Interviewer: The target is glycine cleavage system H protein. What site does the binder, a nanobody, sit on?

Target sequence: MHFPEDIKYHPEHTWIKVAGDTGTIGITDYAQEELGEILYVDLPQVGDKVEKDGIFGAIESGKVSSDLYSPVSGEVIAVNEELEESPELVNESPYDKGWLIKVRLSDTSELEDLLERREYLEKINI

Starting binder: QVQLVESGGGVVQPGRSLRLSCAASGFTFRILSMGWYRQAPGKQRELVARIDSRDGTINYADSVKGRFTISRDNSKNTMYLQMNSLKPEDTAVYYCAAGVRTREKRWERHWGQGTQVTVSS

The two are predicted to dock like this:
Amino acid sequence: MHFPEDIKYHPEHTWIKVAGDTGTIGITDYAQEELGEILYVDLPQVGDKVEKDGIFGAIESGKVSSDLYSPVSGEVIAVNEELEESPELVNESPYDKGWLIKVRLSDTSELEDLLERREYLEKINI
Amino acid sequence: QVQLVESGGGVVQPGRSLRLSCAASGFTFRILSMGWYRQAPGKQRELVARIDSRDGTINYADSVKGRFTISRDNSKNTMYLQMNSLKPEDTAVYYCAAGVRTREKRWERHWGQGTQVTVSS
Repeated sequence: MHFPEDIKYHPEHTWIKVAGDTGTIGITDYAQEELGEILYVDLPQVGDKVEKDGIFGAIESGKVSSDLYSPVSGEVIAVNEELEESPELVNESPYDKGWLIKVRLSDTSELEDLLERREYLEKINI
Repeated sequence: QVQLVESGGGVVQPGRSLRLSCAASGFTFRILSMGWYRQAPGKQRELVARIDSRDGTINYADSVKGRFTISRDNSKNTMYLQMNSLKPEDTAVYYCAAGVRTREKRWERHWGQGTQVTVSS
């Protein structure tokens, strides 16, 4: 499994990669492995609001249904439309092609509450 | 408030059929998707079938393909699950769920209370 150093992690297994006042959000390599083959994702629309620790969507596999928790508060500025036809990108490329949404952060101080790689690996016992 | 009310559960013998209904109500939301989920004792809640409200795309769990059919009536606020060729492994509480966009432009998932389906010989 792969866990990048240049992103921040949420305890519910989402990640965020920040660039200025925006961030890209997806699920971790650990989460996609636990879910198995992804059948589809339910995501918000551009212009929708997300809240830190709030549910912003759902991800469904052949084994389990999971809620998607936002690492930050903000407004959705992009949704990965490739996942409608190719949800397996979440399994194959969780940190690159398998991103879920991009947001404009409303409160960058919320990033301080997120886990660094080491803290996340400890939480999942790796 | 979104309200989802399931009905149609019961006890049946293997090989028989049941039809579940889910009535949705509430006036300050837009339904984006609806689906049936199930949870057996000691197991995680799993998808059974889902229908996209925008384009009608349907997804089924592999374990129910060919046996279960999800549909909506023309009112678009009632969803059905036709369950044919029921097996003991289908025994679970079945939940209706809807993904909605609130008037505050947030995504939410709302769950019904569940209806028990028991398949036993």

Designer: An acidic surface made largely of strands. All the structures and outcomes discussed here are computed predictions, unverified by experiment. Numbering is sequential along each chain, without an antibody scheme.

Initially, the binder's CDR3 loop pairs R101 with target D48, R106 with target E51, and R109 with target E60 and D67, while its W107 lies against target D42 and I55 through A58. Binder framework and CDR2 residues surround target Y40.

Interviewer: Tell me whether D52N, in CDR2, affects binding.

Designer: It seems to: predicted binding improves, making this variant the incumbent, the best so far and the basis for the next mutation. Binder D52 has no stable contact, whereas N52 hydrogen-bonds to target E84, and binder R50 gains a salt bridge to the same glutamate. Replacing an acid with a neutral donor plausibly suits E84 enough to outweigh the framework contacts lost with target V64 and S65.

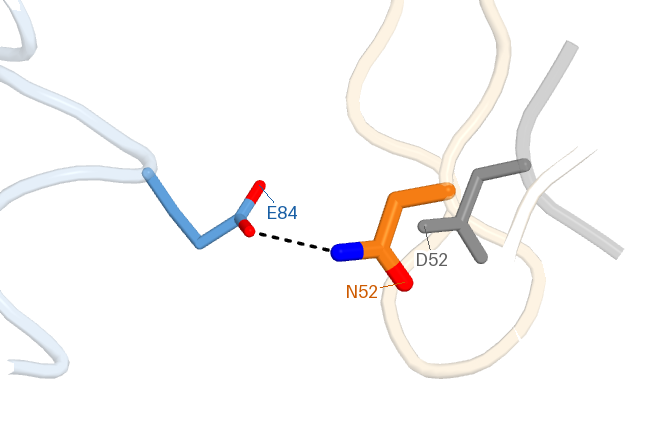
D52N is shown with target E84, with the old side chain gray, the new one orange and the target blue. Throughout, dashed lines are the polar contacts of just the one model drawn; the description keeps to bonds found in a majority of the models.

Interviewer: Does R30E, in CDR1, give the target a stronger partner than the incumbent?

Designer: Yes, a much stronger one in the prediction, and it becomes the incumbent. Binder R30 by now only grazes target Q45, and E30 does the same, so the contacts don't explain the gain.

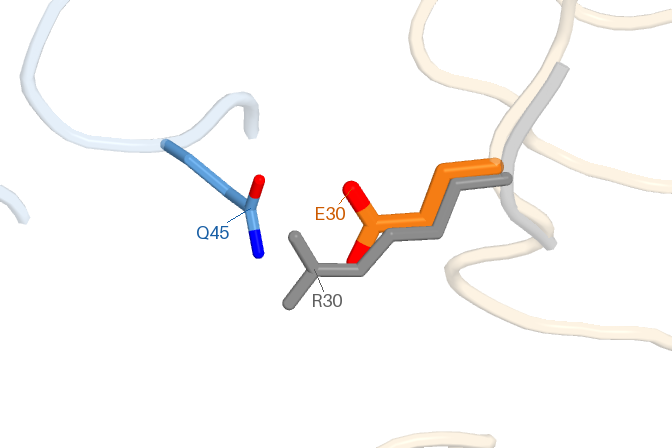
R30E is shown with target Q45.

Interviewer: Estimate whether L32S improves, impairs or maintains binding.

Designer: It likely impairs it greatly, so L32 stays. This CDR1 leucine rests against target Q45, while serine finds no lasting contact. Hydrogen bonds from binder S33 to target D42 and binder N52 to target E84 also disappear, although binder R54 gains packing and a salt bridge with E84. Leucine may help position the neighbouring loops.

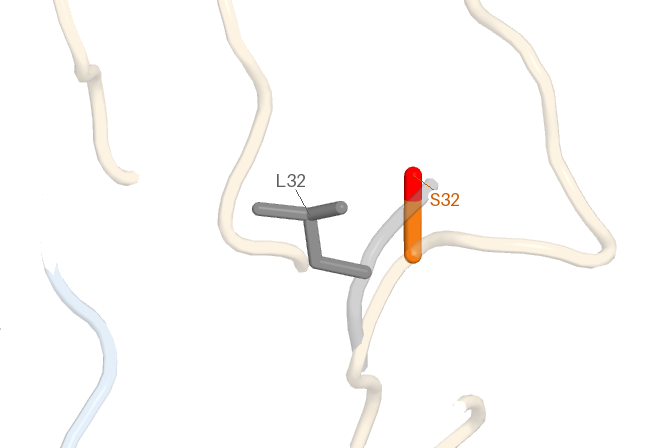
L32S is shown with the old binder laid onto the new pose and no target residue close enough to draw.

Interviewer: Does W107K, in CDR3, affect binding?

Designer: It seems to: predicted binding weakens sharply, and W107 is kept. The tryptophan covers target D42, P44, I55, F56, G57 and A58. The lysine variant cannot be placed reliably, so its contacts are unknown. Presumably a thin, charged chain cannot replace a broad ring here, even on an acidic target.

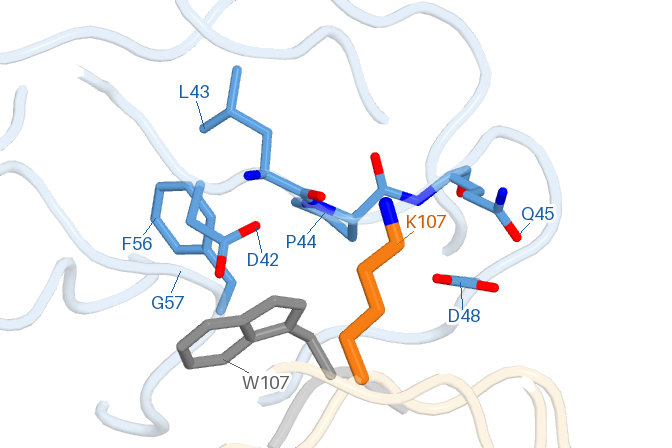
W107K is laid onto the earlier design's pose, with target D42, L43, P44, Q45, D48, F56 and G57.

Interviewer: Does R106I, next door, make a stronger partner?

Designer: No, a weaker one is predicted, and the incumbent stands. Binder R106 lies against target K49 and E51 and forms a salt bridge with E51. Isoleucine only brushes them. Binder K105 gains packing against target D48, but that apparently cannot make up for the lost charge pair.

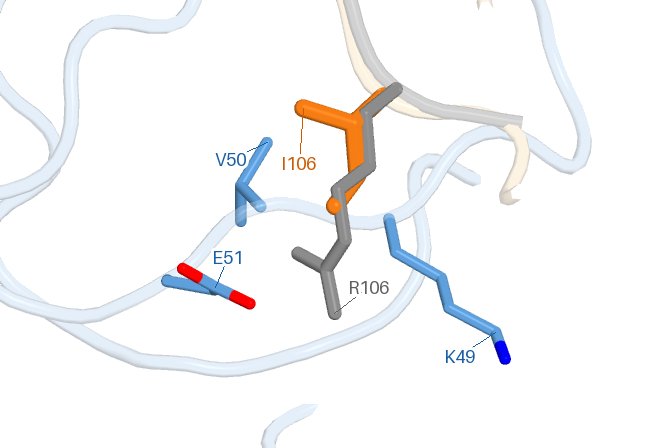
R106I is shown with target K49, V50 and E51.

Interviewer: What is your estimate for R109H, also in CDR3?

Designer: It likely impairs binding severely, so R109 remains. The arginine bridges target E60 and D67 and hydrogen-bonds to target S65. With histidine, no dependable binding arrangement emerges. Being shorter and mostly neutral, it is probably unable to engage both acids.

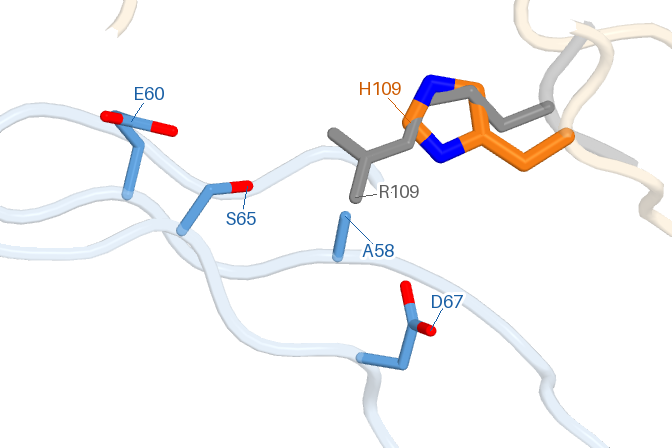
R109H is shown with target A58, E60, S65 and D67.

Interviewer: Tell me whether N52I changes binding.

Designer: It seems to: modelled binding weakens, and N52 is retained. The binder's asparagine both touches and hydrogen-bonds to target E84, while isoleucine holds no steady contact. Neither isoleucine nor the original aspartate offers a side-chain donor, which suggests that the hydrogen bond matters beyond simply removing a negative charge.

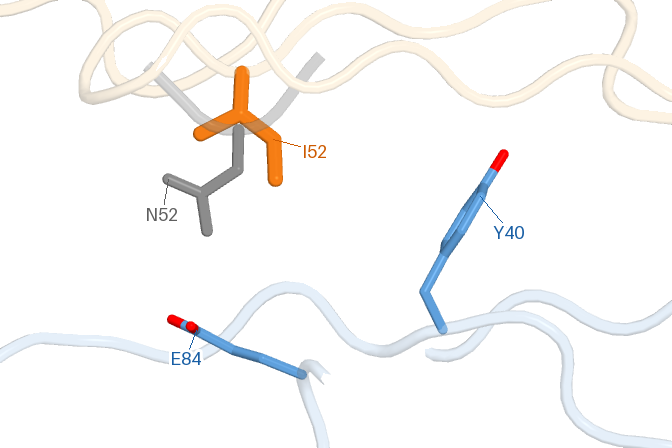
N52I is shown with target Y40 and E84.

Interviewer: Would R106W give the target a stronger partner?

Designer: No, a far weaker one is expected, so it is dropped. The variant has no trustworthy pose to compare with arginine's contacts at target K49 and E51. Tryptophan cannot form the salt bridge, and its bulk may explain why it costs more than isoleucine does.

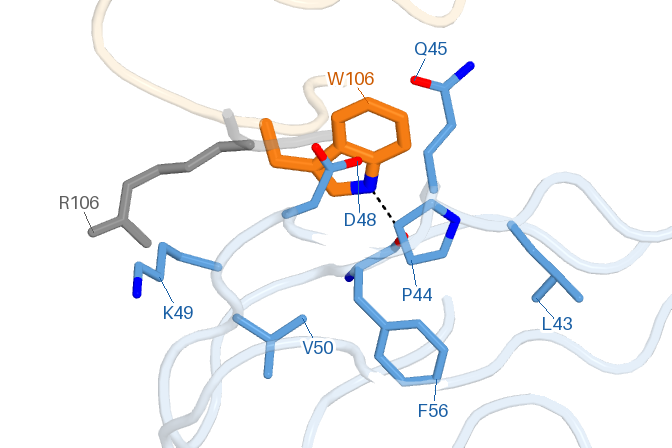
R106W is shown with target L43, P44, Q45, D48, K49, V50 and F56.

Interviewer: Does R106K improve, impair or maintain binding?

Designer: It likely maintains it, and the incumbent keeps R106. Lysine gives up the packing against target K49 but still touches target E51 and forms the salt bridge. Set beside isoleucine and tryptophan, this points to positive charge as the main requirement at this position.

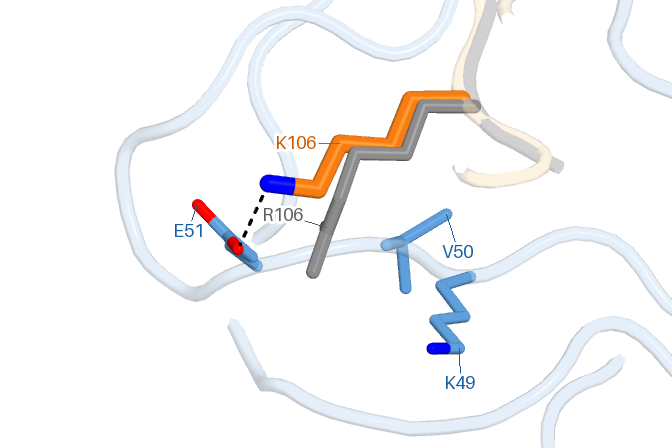
R106K is shown with target K49, V50 and E51.

Interviewer: Does R109Y affect binding?

Designer: It seems to: computed binding falls steeply, and R109 stays. The tyrosine variant's placement is too uncertain to read contacts from. Tyrosine can donate a hydrogen bond but, like histidine, lacks arginine's full positive charge, which target E60 and D67 probably call for.

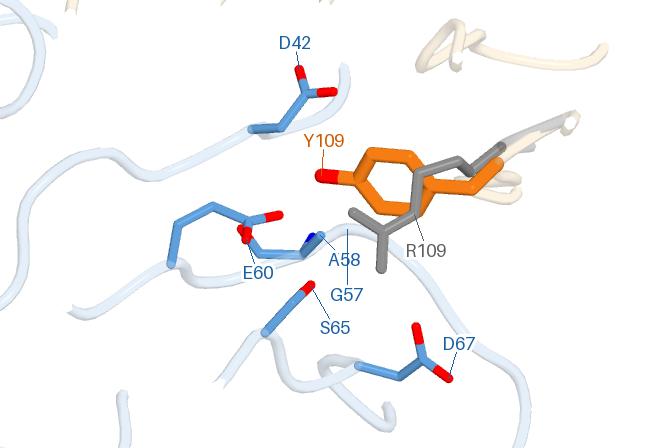
R109Y is laid onto the earlier design's pose, with target D42, G57, A58, E60, S65 and D67.

Interviewer: Does D55E, in CDR2, make a stronger partner than the incumbent?

Designer: Yes, a stronger one is predicted, and it takes over as incumbent. Binder D55 sits near the like charge of target E84. The longer glutamate packs against E84, though it now approaches another acid, target E81. Binder T57 gains a hydrogen bond to E84, and binder R101 and K105 gain packing with target Q45 and D48, respectively. The charge is unchanged, so the extra reach may let the interface settle more closely.

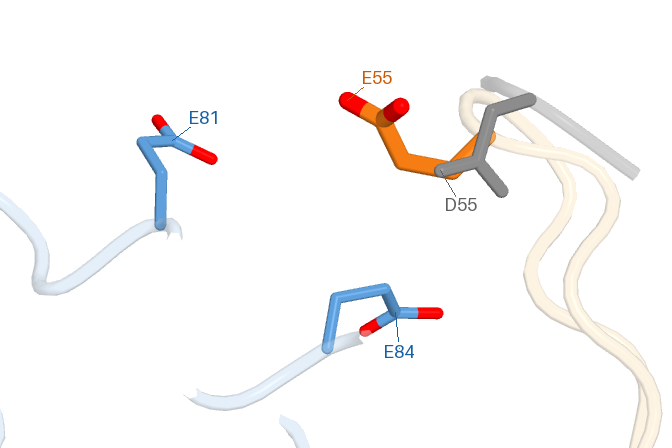
D55E is shown with target E81 and E84.

Interviewer: Estimate the effect of T57E, in the same loop.

Designer: It likely impairs binding, so T57 is kept. Threonine touches and hydrogen-bonds to target E84, whereas glutamate puts a negative charge beside it, probably causing repulsion. Binder N52 also loses its packing with E84, as does binder R101 with target Q45.

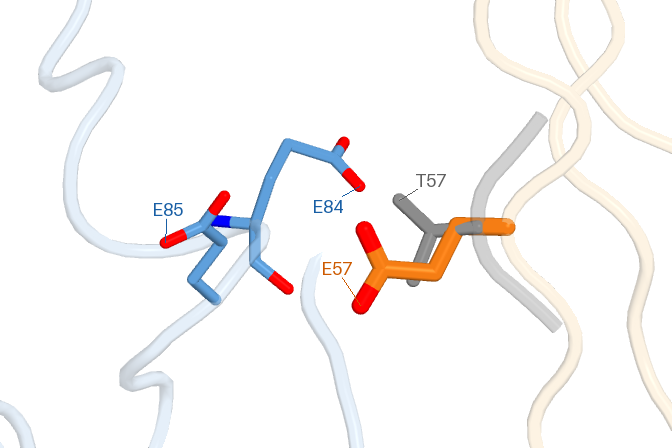
T57E is shown with target E84 and E85.

Interviewer: Tell me whether L32Y affects binding.

Designer: It seems to: predicted binding weakens greatly, and leucine remains. In this incumbent, binder L32 only skims target L43 and Q45, and tyrosine skims Q45 alone. Binder S33 and R50 lose their bonds to target D42, and R50 its hydrogen bond to the target V41 backbone, although binder W107 gains one to D42. Since serine also fares badly, a medium-sized hydrophobic residue may best support these neighbours.

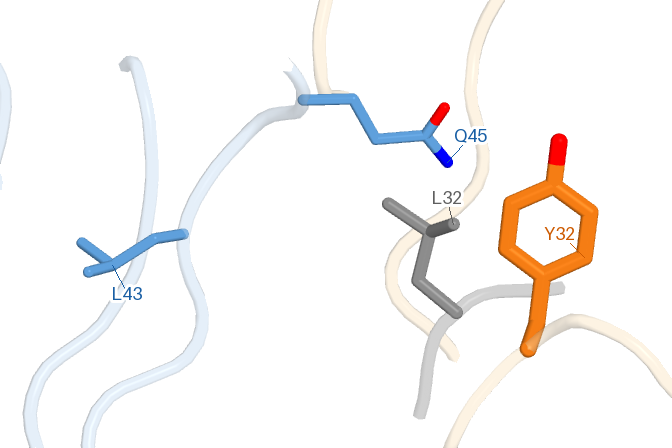
L32Y is shown with target L43 and Q45.

Interviewer: Does R103L, in CDR3, give the target a stronger partner?

Designer: No, an equivalent one in the prediction, so the incumbent is unchanged. Neither side chain makes a persistent target contact. A positive charge seems to add little when it has no acid to pair with.

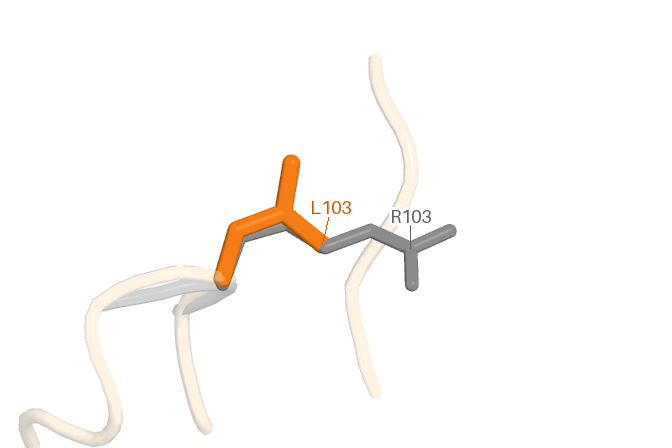
R103L is shown with no target residue close enough to draw.

Interviewer: Would N59W, in CDR2, improve, impair or maintain binding?

Designer: It likely impairs it, and N59 stays. The asparagine hydrogen-bonds to the backbone of target L39 and rests against target Y40. Tryptophan trades both for packing against L39. Binder R50 also loses its bond to the target V41 backbone, and binder R101 its contact with target Q45. This stretch of strand seems better served by a small polar partner.

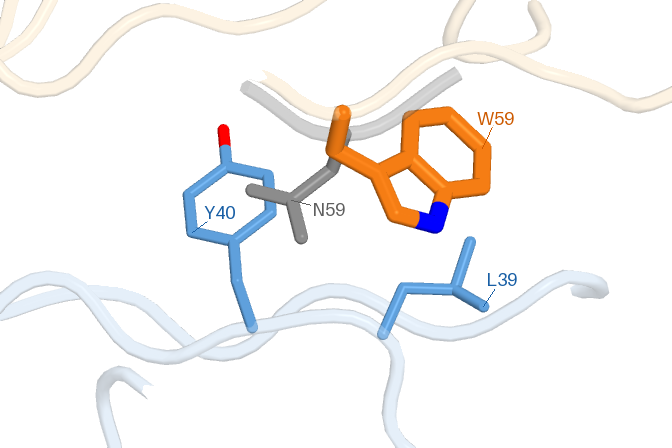
N59W is shown with target L39 and Y40.

Interviewer: Does R50Y, also in CDR2, affect binding?

Designer: It seems to: modelled binding is much weaker, so R50 is retained. Arginine lies against target Y40, hydrogen-bonds to the target V41 backbone and forms salt bridges with target D42 and E84. Tyrosine preserves only the Y40 contact. Binder N59 and R101 also lose packing with target Y40 and Q45, respectively. Binder E55 is no longer near target E81, but any relief from repulsion appears too small to compensate.

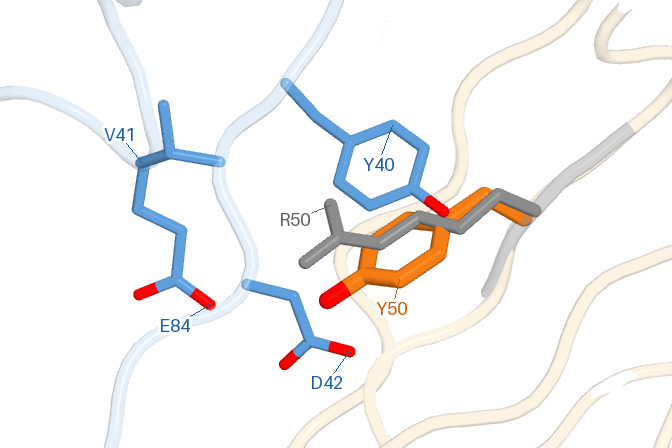
R50Y is shown with target Y40, V41, D42 and E84.

Interviewer: Does W107R make a stronger partner than the incumbent?

Designer: No, a far weaker one is predicted, and tryptophan stays. The arginine variant has no reliably defined position on the target. As with lysine, positive charge seems no substitute for an aromatic face spread over target P44 and I55 through A58.

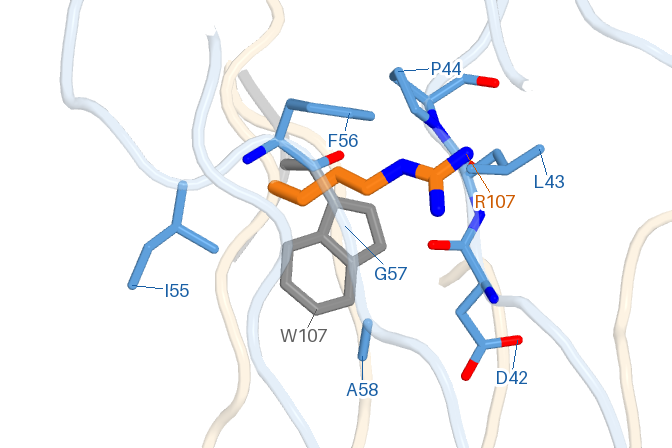
W107R is laid onto the earlier design's pose, with target D42, L43, P44, I55, F56, G57 and A58.

Interviewer: Estimate what R50F does to binding.

Designer: It likely impairs it severely, and it is not carried forward. Phenylalanine keeps the contact with target Y40 but none of arginine's polar bonds, and binder N59 and R101 lose the same packing as with tyrosine. Both rings suggest that covering Y40 is insufficient without arginine's charge and donors.

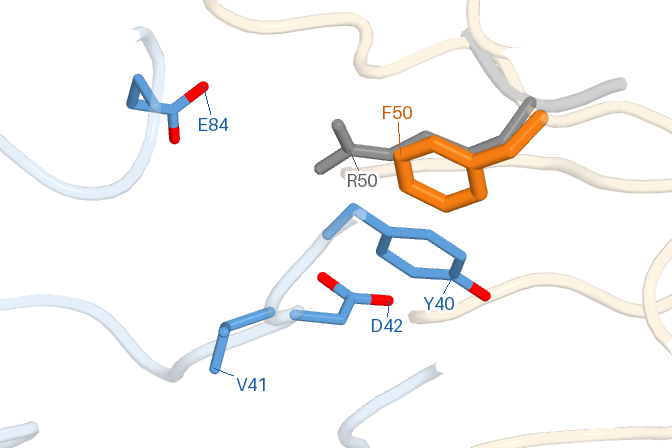
R50F is shown with target Y40, V41, D42 and E84.

Interviewer: Which design comes out best overall?

Designer: R30E+D52N+D55E, which is predicted to bind far better than the starting nanobody and has a confidently modelled interface.

Final sequence: QVQLVESGGGVVQPGRSLRLSCAASGFTFEILSMGWYRQAPGKQRELVARINSREGTINYADSVKGRFTISRDNSKNTMYLQMNSLKPEDTAVYYCAAGVRTREKRWERHWGQGTQVTVSS

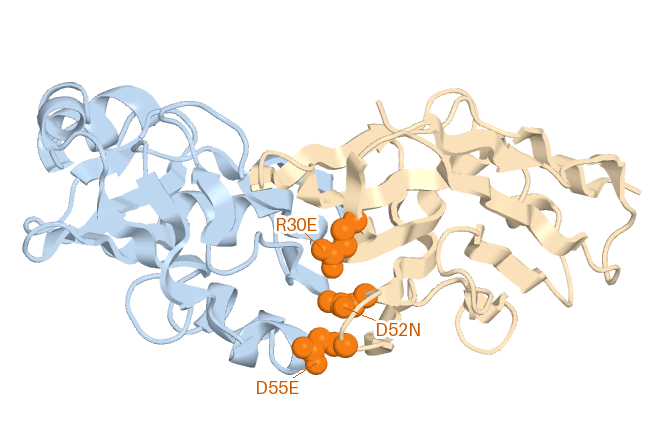
The whole final complex is shown with the target pale blue, the binder pale orange and the side chains that differ from the start as orange spheres.

Interviewer: What does this target want from a binder?

Designer: The predictions favor positive charges placed directly against its acids: binder R50 at target D42 and E84, binder R109 at target E60 and D67, and arginine or lysine at binder position 106 for target E51. They also favor the broad ring of binder W107 over target I55 through A58, and leucine at binder position 32, probably as a support.

In CDR2, they favor small neutral donors, with binder N52 and T57 facing target E84 and binder N59 facing the target L39 backbone. Glutamate is preferred to the starting residue at binder positions 30 and 55, although the large gain at 30 is unexplained.

They argue against trading paired charges for rings or hydrophobic chains, replacing the tryptophan with a basic residue, or putting acids or hydrophobic bulk where the small donors sit. On this acidic surface, where a charge sits appears to matter more than how positive the binder is overall.